# Side-chain requirements of a nanobody against a bacterial SGNH esterase

A protein surface that mixes acidic side chains, exposed backbone and small nonpolar patches poses a chemical dilemma: a binder must cover the hydrophobic groups without stripping water from polar groups that it cannot pair. The site studied here, on a bacterial SGNH hydrolase-type esterase domain-containing protein, was of this kind.

Target sequence: MEIAGKTVAFLGDSITEGVGVSEISKRYTDVFGALTGAVVLNYGISGTRIAKQKNPSPTEQWDLDFISRVDVMDRFADAVVVFGGTNDFGHGDAPLGKFTDRTEYTFYGACHVLYRKLIEKYPDAEIVIVTPLHRLSESAEINEYGLPCAPLKKYVEAIREVAEYYSLPLLDLYKNSGMQPSVEILREKYMPDGLHPSDAGAEKIADKLRDFFLSL

Starting nanobody: EVQLVESGGGLVQPGGSLRLSCAASGFPFQLHPMSWVRQAPGKGLEWVATISHSGKKTDYVDSVQGRFTISRDNAKKSLYLQMNSLRAEDTAVYYCARPMGGHYRSTTNLDKRGQGTLVTVSS

The predicted pose of the binder on its target:
């Protein structure tokens, strides 16, 4: 896909908003824009989840789920990039659920609702799904708020499965980002706090995303 | 494109009041927390106040607590700062800003776009 001059909307969380980079221009979306000449619309909001929550979060901003936010995104985009799910694992109260769920209150169901809503809003756009990165403590079954969760890999598997169901392009950064924070030298370089990319990590994500778009 | 336009500054005597406004456009204002920051002559930026996206939660630097009130109108995409009992040390250029990454008290993780509005508190 030719992306120079095209409008790309980014729906995401803290990683998309740019937590961990030294300045706003270093976040992966803005590096992507600089590499490609794309017009970048960044809709990253820290702490946010794909699924809706049954209970209010301690930080009310975390409850701005991806599904509800589609309504406030720009009417036009040539492409939409969805990069979420790590906070559903990290501090969400929605259970993983099962593939047949269609409720916004399980992770599986929320992915179905979200992807369908994006397809209906942007029927002519490339909708690209990005899997969560590896993070420290990703195998935990009790999350940061003491709530039951599946290991992060199960959320990644759900994203892969639902993206395939809607025939949406998938950039599998869990599988092939080259950023594994359980390995200290990689954590120090790419993800110093074990979750958020550094400037170097953001550049690596932007490079992978550019190459993925060129293949479409 | 994101725009933030401050207004309402001026010259006021100590003990007086001013109301600052900020007009926002180019982003979904109702989904973002908003801050006021200020820069006194010859000084760095100081965080003043932050309001959550819904307006339900507010936070203030100790020196203005009880004198300043931050508010917002999401329908009008507007942010406000009511400043009462003004003191000489409140003299500054005031900016509205969008804090980034959940850093509600920071002056380094924020999107500051406007020219600011000058508040001068002097006899």
């Amino acid at each position: 896909m030719e992306i120079a001059g095209k409008t790309v909307a980014f729906l995401g969380d803290s990683i998309t908003e740019g937590v961990g980079v030294s300045e706003i221009s270093k976040r992966y979306t803005d590096v992507f824009g600089a590499l490609t000449g794309a017009v970048v619309l960044n809709y990253g909001i820290s702490g946010t989840r794909i699924a809706k929550q049954k209970n209010p979060s301690p930080t009310e901003q975390w409850d701005l789920d991806f599904i509800s936010r589609v309504d406030v995104m720009d009417r036009f985009a040539d492409a939409v990039v969805v990069f979420g799910g790590t906070n559903d694992f990290g501090h969400g109260d929605a259970p993983l659920g099962k593939f047949t769920d269609r409720t916004e209150y399980t992770f599986y169901g929320a992915c179905h609702v979200l992807y369908r809503k994006l397809i209906e809003k942007y029927p002519d756009a490339e909708i690209v799904i990005v899997t969560p990165l590896h993070r420290l403590s990703e195998s935990a079954e009790i999350n940061e708020y003491g709530l039951p969760c599946a290991p992060l890999k199960k959320y990644v598997e759900a994203i892969r499965e639902v993206a395939e169901y809607y025939s949406l392009p998938l950039l599998d950064l869990y599988k092939n980002s080259g950023m594994q924070p359980s390995v200290e030298i990689l954590r120090e370089k790419y993800m110093p706090d074990g979750l958020h990319p550094s400037d170097a990590g953001a550049e690596k994500i932007a490079d992978k995303l550019r190459d993925f778009f060129l293949s479409l | 494109e994101v725009q933030l336009v401050e207004s309402g500054g001026g010259l006021v005597q100590p003990g007086g009041s001013l109301r600052l406004s900020c007009a926002a456009s180019g982003f979904p204002f109702q989904l973002h927390p908003m801050s006021w920051v200020r820069q006194a002559p010859g000084k760095g930026l100081e965080w003043v106040a932050t309001i959550s996206h819904s307006g339900k939660k507010t936070d203030y630097v100790d020196s203005v607590q009880g004198r300043f009130t931050i508010s917002r109108d999401n329908a009008k995409k507007s942010l406000y700062l009511q400043m009462n009992s003004l003191r000489a040390e409140d003299t500054a250029v005031y900016y509205c800003a969008r804090p980034m990454g959940g850093h509600y008290r920071s002056t380094t993780n924020l999107d500051k776009r406007g020219q600011g509005t000058l508040v001068t508190v002097s006899s």

Residues were numbered sequentially along each chain, not by an antibody scheme. All structures and outcomes were computed predictions, and none was checked by experiment. Each variant was built from, and compared with, the best design so far, called the reference.

In the starting model, binder Pro28, Leu31 and His32 of CDR1 covered a patch that included target Tyr43, Ile45, Leu64 and Val72. CDR2 hydrogen-bonded to target Glu60, while CDR3 reached target Glu17 and Gln61.

## CDR2 and the centre of the site

With His53→Tyr in CDR2 and Asn109→Leu in CDR3, predicted affinity rose. The tyrosine kept the histidine's packing against target Glu60 and Leu64 and extended it to Gln61. Leu109 grazed the target loop from Val21 to Glu23, where asparagine had made no lasting contact. Either replacement could have helped by burying more surface, and both entered the reference.

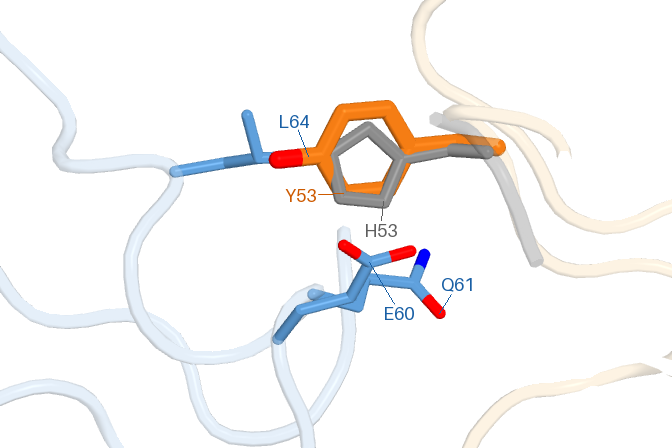
His53→Tyr, with the old side chain in gray, the new one in orange, and target Glu60, Gln61 and Leu64 in blue. Each close-up shows one of several predicted models, with close polar atoms joined by dashes; the discussion ignores those that don't recur across predictions.

The CDR1 replacements His32→Arg and Pro33→Ala lowered predicted affinity. Arg32 stayed against target Ile45 and formed a salt bridge with Glu17, while alanine gave up the proline's contact with target Gln61. The ion pair may not have repaid the cost of desolvating its charges.

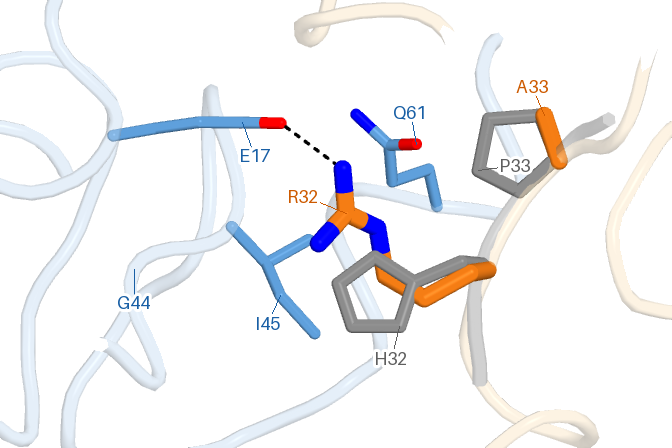
His32→Arg and Pro33→Ala beside target Glu17, Gly44, Ile45 and Gln61.

When Gly101→Trp and Tyr104→Asn were made in CDR3, predicted affinity fell sharply. The glycine backbone had hydrogen-bonded to target Glu17, and the tyrosine had brushed Gln61. The variant could not be placed reliably on the target, so crowding by the indole remained a conjecture.

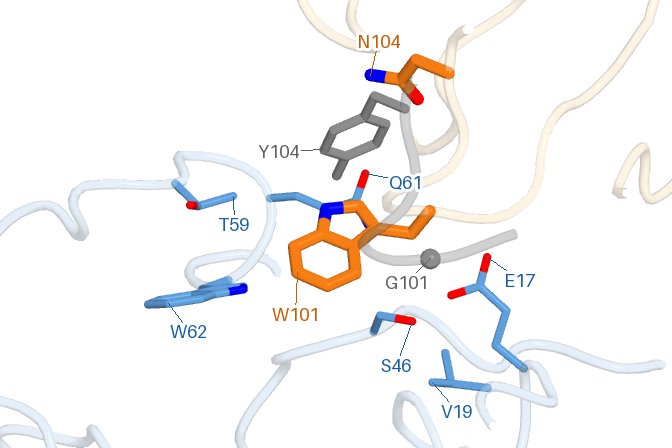
Gly101→Trp and Tyr104→Asn near target Glu17, Ser46, Gln61 and Trp62.

His32→Arg was next paired with Thr108→Ser in CDR3, and predicted affinity fell. Arginine again bridged to target Glu17, this time losing the packing on Ile45, and neither residue at binder position 108 made steady contact. As the replacement shared by two losing variants, Arg32 was the likelier liability.

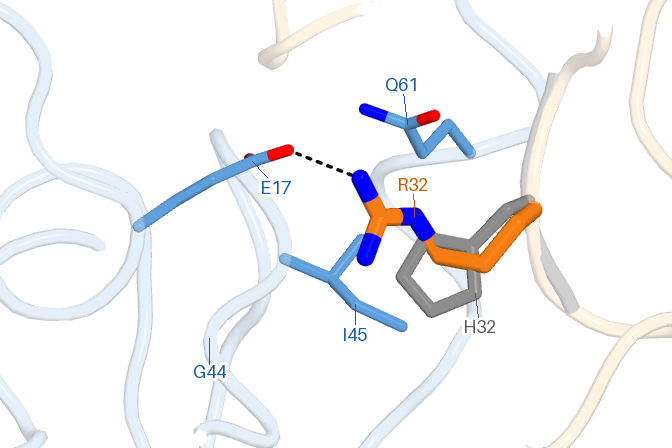
His32→Arg among target Glu17, Gly44, Ile45 and Gln61.

## CDR3 and the target segment from Glu17 to Ile24

Leu109→Phe with Leu110→Asn brought a fall in predicted affinity. The phenyl ring lay along target Val21 to Ile24, more extensively than leucine had, while position 110 kept a marginal contact with target Ile24. Binder Met100, however, lost target Gly18, suggesting that the local gain came at a cost elsewhere in the loop.

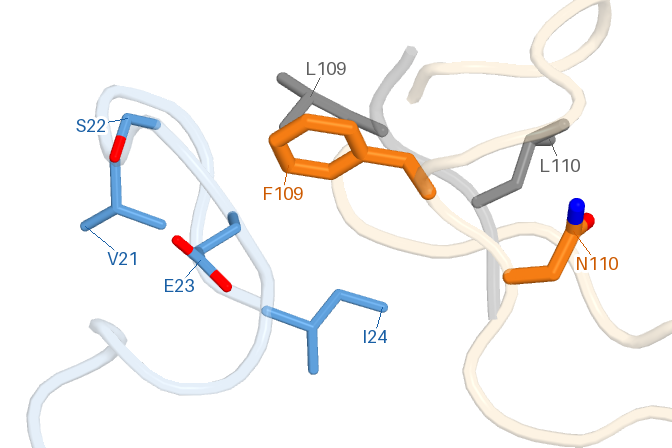
Leu109→Phe and Leu110→Asn along target Val21, Ser22, Glu23 and Ile24.

Met100→Ile and Thr108→Ser together raised predicted affinity and were carried forward. Isoleucine retained the methionine's contacts with target Glu17 and Ile24, though not Gly18. Ser108 now skimmed target Ser22 and binder Leu109 settled against target Glu23, while binder Ser52 lost its hydrogen bond to target Glu60. The less flexible, β-branched isoleucine may have steadied CDR3, but the contacts alone did not explain the gain.

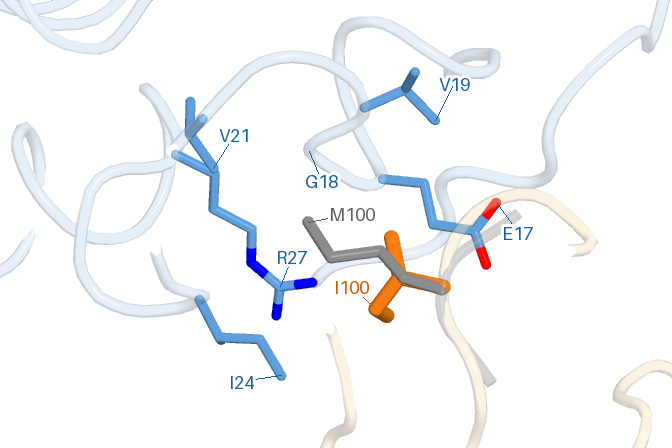
Met100→Ile facing target Glu17, Gly18, Val19 and Ile24.

For Pro33→Thr with Gly101→Tyr, predicted affinity fell steeply. Position 33 still only brushed target Gln61. Where glycine had made light contacts, Tyr101 lay against target Ser46 and Thr59 and hydrogen-bonded to Trp62 and, through its backbone, Glu17. Meanwhile, packing was lost between binder His32 and target Ile45, and between binder Asp111 and target Ile24. Accommodating the ring may have disturbed the wider fit.

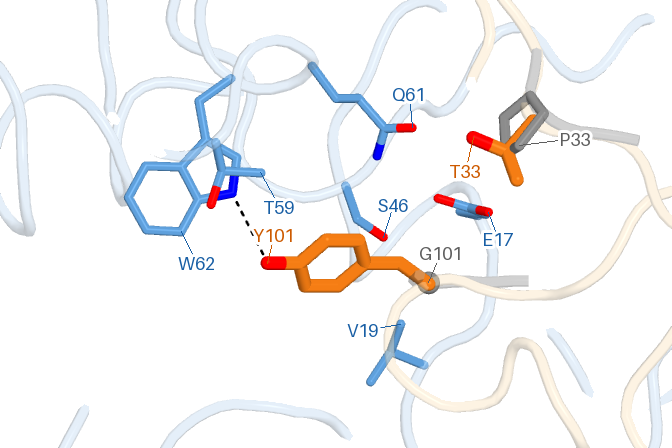
Gly101→Tyr and Pro33→Thr with target Glu17, Ser46, Thr59, Gln61 and Trp62.

Two new tyrosines, Ile100→Tyr and Asp111→Tyr, gave a large fall in predicted affinity. Both original residues had rested on target Ile24, and the isoleucine also on Glu17. No dependable binding geometry emerged, possibly because two rings were too bulky for this shared space.

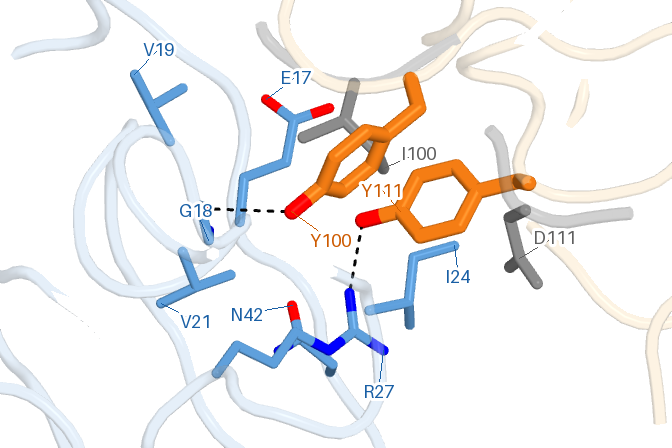
Ile100→Tyr and Asp111→Tyr around target Glu17, Ile24, Arg27 and Asn42.

## Target Gln61 and the rim of the site

After Pro33→Asn and Tyr104→Leu, predicted affinity rose, and this variant became the reference. Asn33 touched target Gln61 as lightly as proline had, whereas Leu104 lost the tyrosine's faint contact with it. Elsewhere, binder Ile100 gained target Gly18 and Val19, and binder Leu109 gained target Ile24, although binder His32 loosened from target Ile45. The benefit therefore seemed indirect, perhaps a better seating of CDR3.

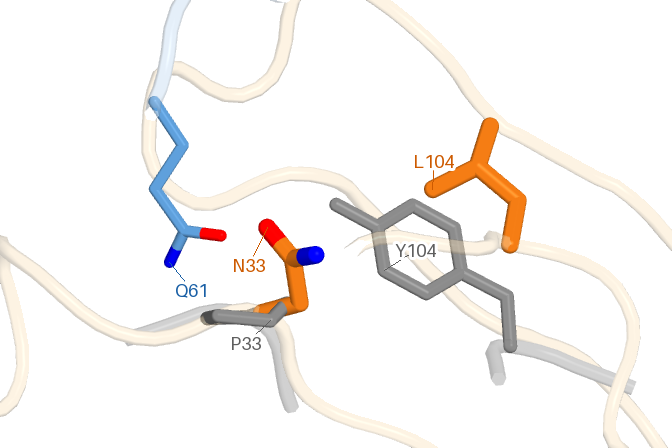
Pro33→Asn and Tyr104→Leu near target Gln61.

Combining Pro28→Phe in CDR1 with Lys57→Leu in CDR2 lowered predicted affinity greatly. Phenylalanine covered target Tyr43 and Val72 as proline had, and position 57 traded a glancing contact with target Pro58 for one with Glu60. Binder Leu110 gained packing on target Glu17 and Ile24, but binder Ile100 left that glutamate and binder Leu31 lost its backbone hydrogen bond to target Gln61. The proline may have been holding CDR1 in shape.

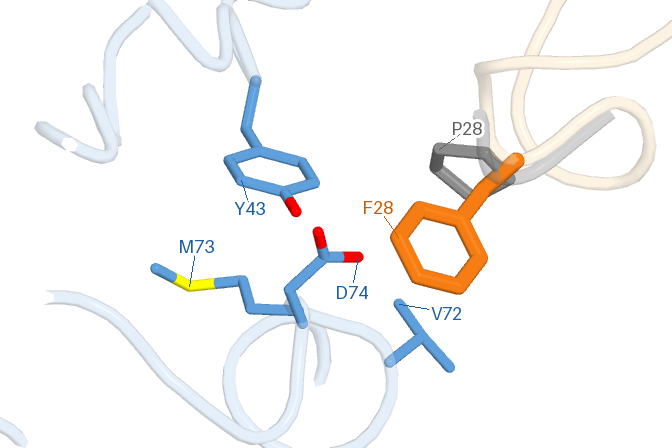
Pro28→Phe beside target Tyr43, Val72, Met73 and Asp74.

In the variant carrying Lys57→Arg and Leu109→Trp, predicted affinity fell markedly. Arginine turned the light contact with target Pro58 into a hydrogen bond to its backbone, and binder Asp111 gained a salt bridge with target Arg27. Tryptophan, however, rested on target Val21 instead of Ser22 to Ile24, and binder Ile100 lost target Gly18 and Val19. The polar gains apparently did not offset the displaced packing.

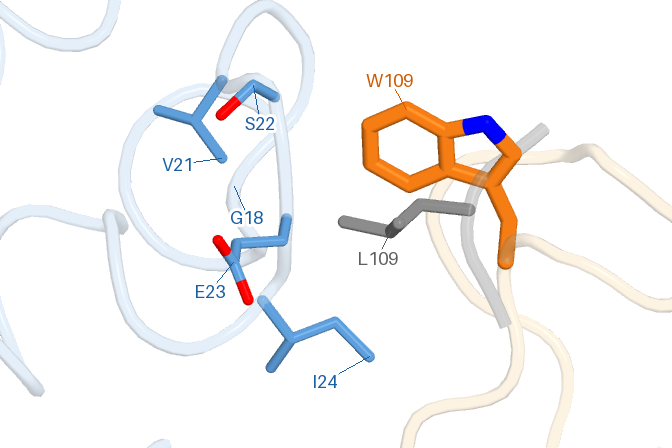
Leu109→Trp with target Gly18 and Val21 to Ile24.

Pro28→Val and Ser54→Asn sent predicted affinity far below that of the reference. Valine kept target Val72 but not Tyr43, while asparagine preserved the serine's hydrogen bond to target Glu60. Binder Leu110 again gained contacts as Ile100 lost some, here with target Gly18 and Ile24. This shift in both variants lacking Pro28 was consistent with a role for the proline in orienting the binder.

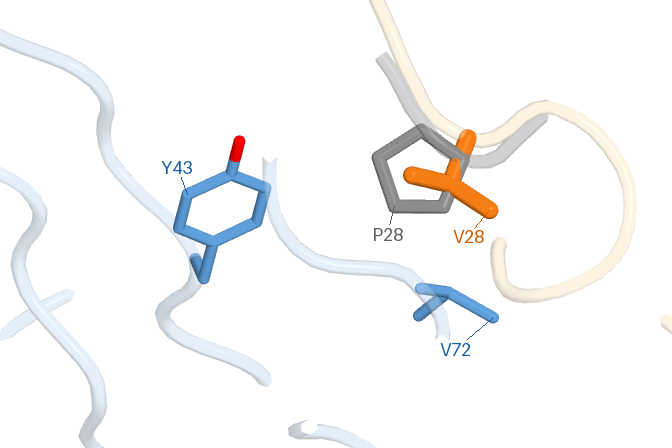
Pro28→Val next to target Tyr43 and Val72.

## The CDR3 contact surface

Restoring two starting residues, through Asn33→Pro and Ile100→Met, caused predicted affinity to fall sharply. Position 33 remained at the fringe of target Gln61. Methionine kept target Gly18 and Ile24 but lost Glu17 and Val19, and binder Leu109 withdrew from target Ile24. A salt bridge from binder Asp111 to target Arg27 did not rescue the variant. The result supported Asn33 and Ile100 as a pair without separating their contributions.

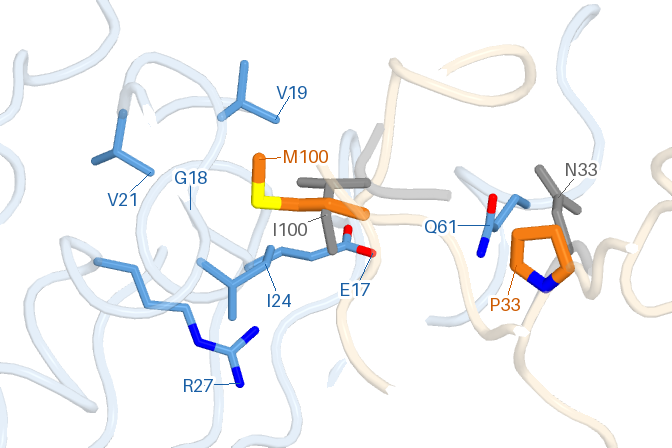
Ile100→Met and Asn33→Pro with target Glu17, Gly18, Val19, Ile24 and Gln61.

With Pro99→Gly and Leu110→Ile, the fall in predicted affinity was large. The original residues had only grazed target Glu17 and Ile24, respectively, yet the variant had no well-defined placement. Such slight contacts offered little explanation, although a flexible glycine or a β-branched isoleucine could have altered the loop's conformation.

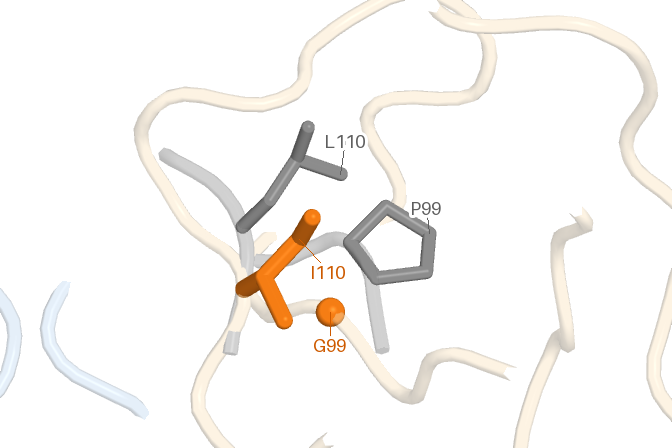
Pro99→Gly and Leu110→Ile, with no target residue near enough to be drawn.

## CDR2 and its neighbours around target Glu60

Ser54→Tyr together with Leu109→Ile lowered predicted affinity severely. Serine had hydrogen-bonded to target Glu60, and leucine had covered Ser22 to Ile24. The new complex was too uncertain to interpret, but a tyrosine hydroxyl, held much farther from the backbone, would be a doubtful substitute for that of serine.

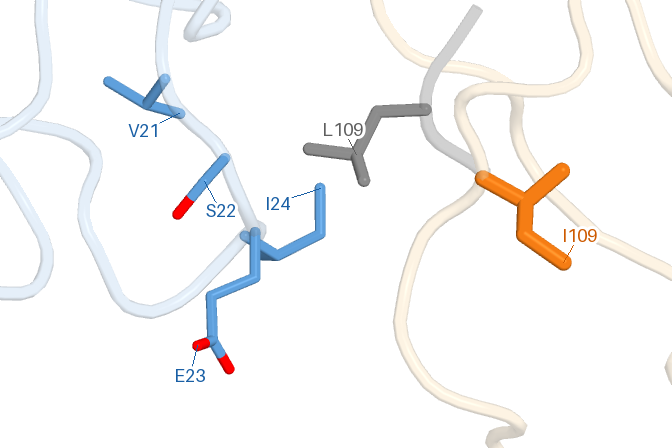
Leu109→Ile laid onto the reference pose, beside target Val21 to Ile24.

On introducing His32→Phe and Tyr53→His, predicted affinity fell steeply. Phenylalanine pressed on target Ile45, replacing light contacts spread over Glu17, Gly44, Ile45 and Gln61. His53 kept target Glu60 and Gln61 but lost Leu64, and binder Leu109 and Asp111 both lost their packing on target Ile24. This agreed with a benefit from Tyr53, although that replacement was never tested alone.

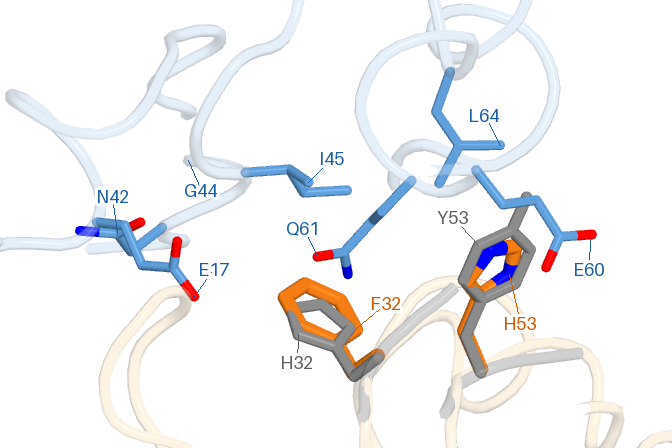
Tyr53→His and His32→Phe among target Glu17, Ile45, Glu60, Gln61 and Leu64.

Gln30→His in CDR1 and Ser54→Phe produced a large fall in predicted affinity. Glutamine had only skimmed target Val72, whereas serine had supplied target Glu60 with a hydroxyl that phenylalanine lacks. As with Tyr54, no trustworthy pose was found, which cast suspicion on an aromatic ring at this position.

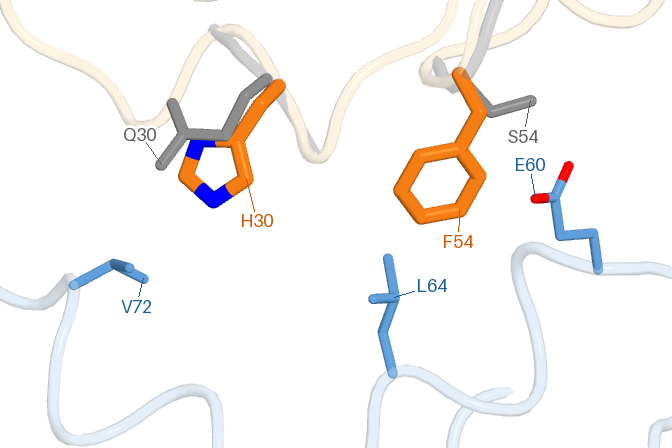
Ser54→Phe and Gln30→His laid onto the reference pose, with target Glu60, Leu64 and Val72.

## The interface as a whole

The best design carried Pro33→Asn, His53→Tyr, Met100→Ile, Tyr104→Leu, Thr108→Ser and Asn109→Leu. Its predicted affinity was far above that of the starting nanobody. Its interface was modelled with confidence, although binder Arg98 and Arg113 lay near the like charge of target Arg27.

Final sequence: EVQLVESGGGLVQPGGSLRLSCAASGFPFQLHNMSWVRQAPGKGLEWVATISYSGKKTDYVDSVQGRFTISRDNAKKSLYLQMNSLRAEDTAVYYCARPIGGHLRSTSLLDKRGQGTLVTVSS

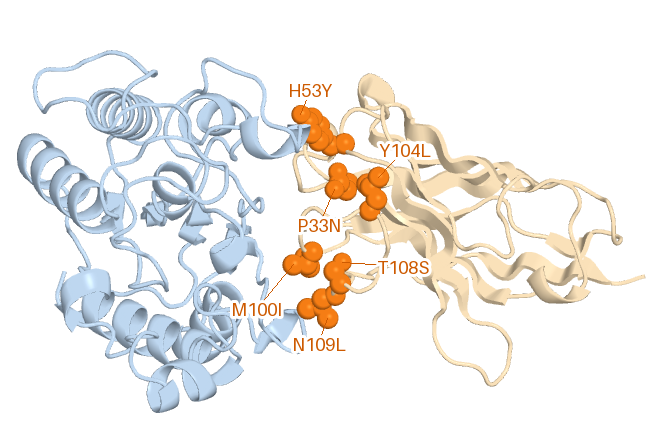
The final complex, with the target in pale blue, the binder in pale orange and the side chains that differ from the start as orange spheres.

The predictions favored a binder resting on three patches. In CDR1, rigid Pro28 and aliphatic Leu31 covered target Tyr43, Ile45, Leu64 and Val72. In CDR2, aromatic Tyr53 spanned target Glu60, Gln61 and Leu64, beside a small hydrogen-bond donor, Ser54. In CDR3, medium-sized aliphatic side chains, Ile100 and Leu109, followed the target from Glu17 to Ile24, supported by binder Asp111.

Because replacements came in pairs, each preference remained an inference. The predictions disfavored aromatic bulk at binder positions 54, 100, 101 and 109, arginine or phenylalanine at 32, and removal of Pro28 or Pro99. They favored keeping all three patches seated together over adding a salt bridge or hydrogen bond at the expense of that fit.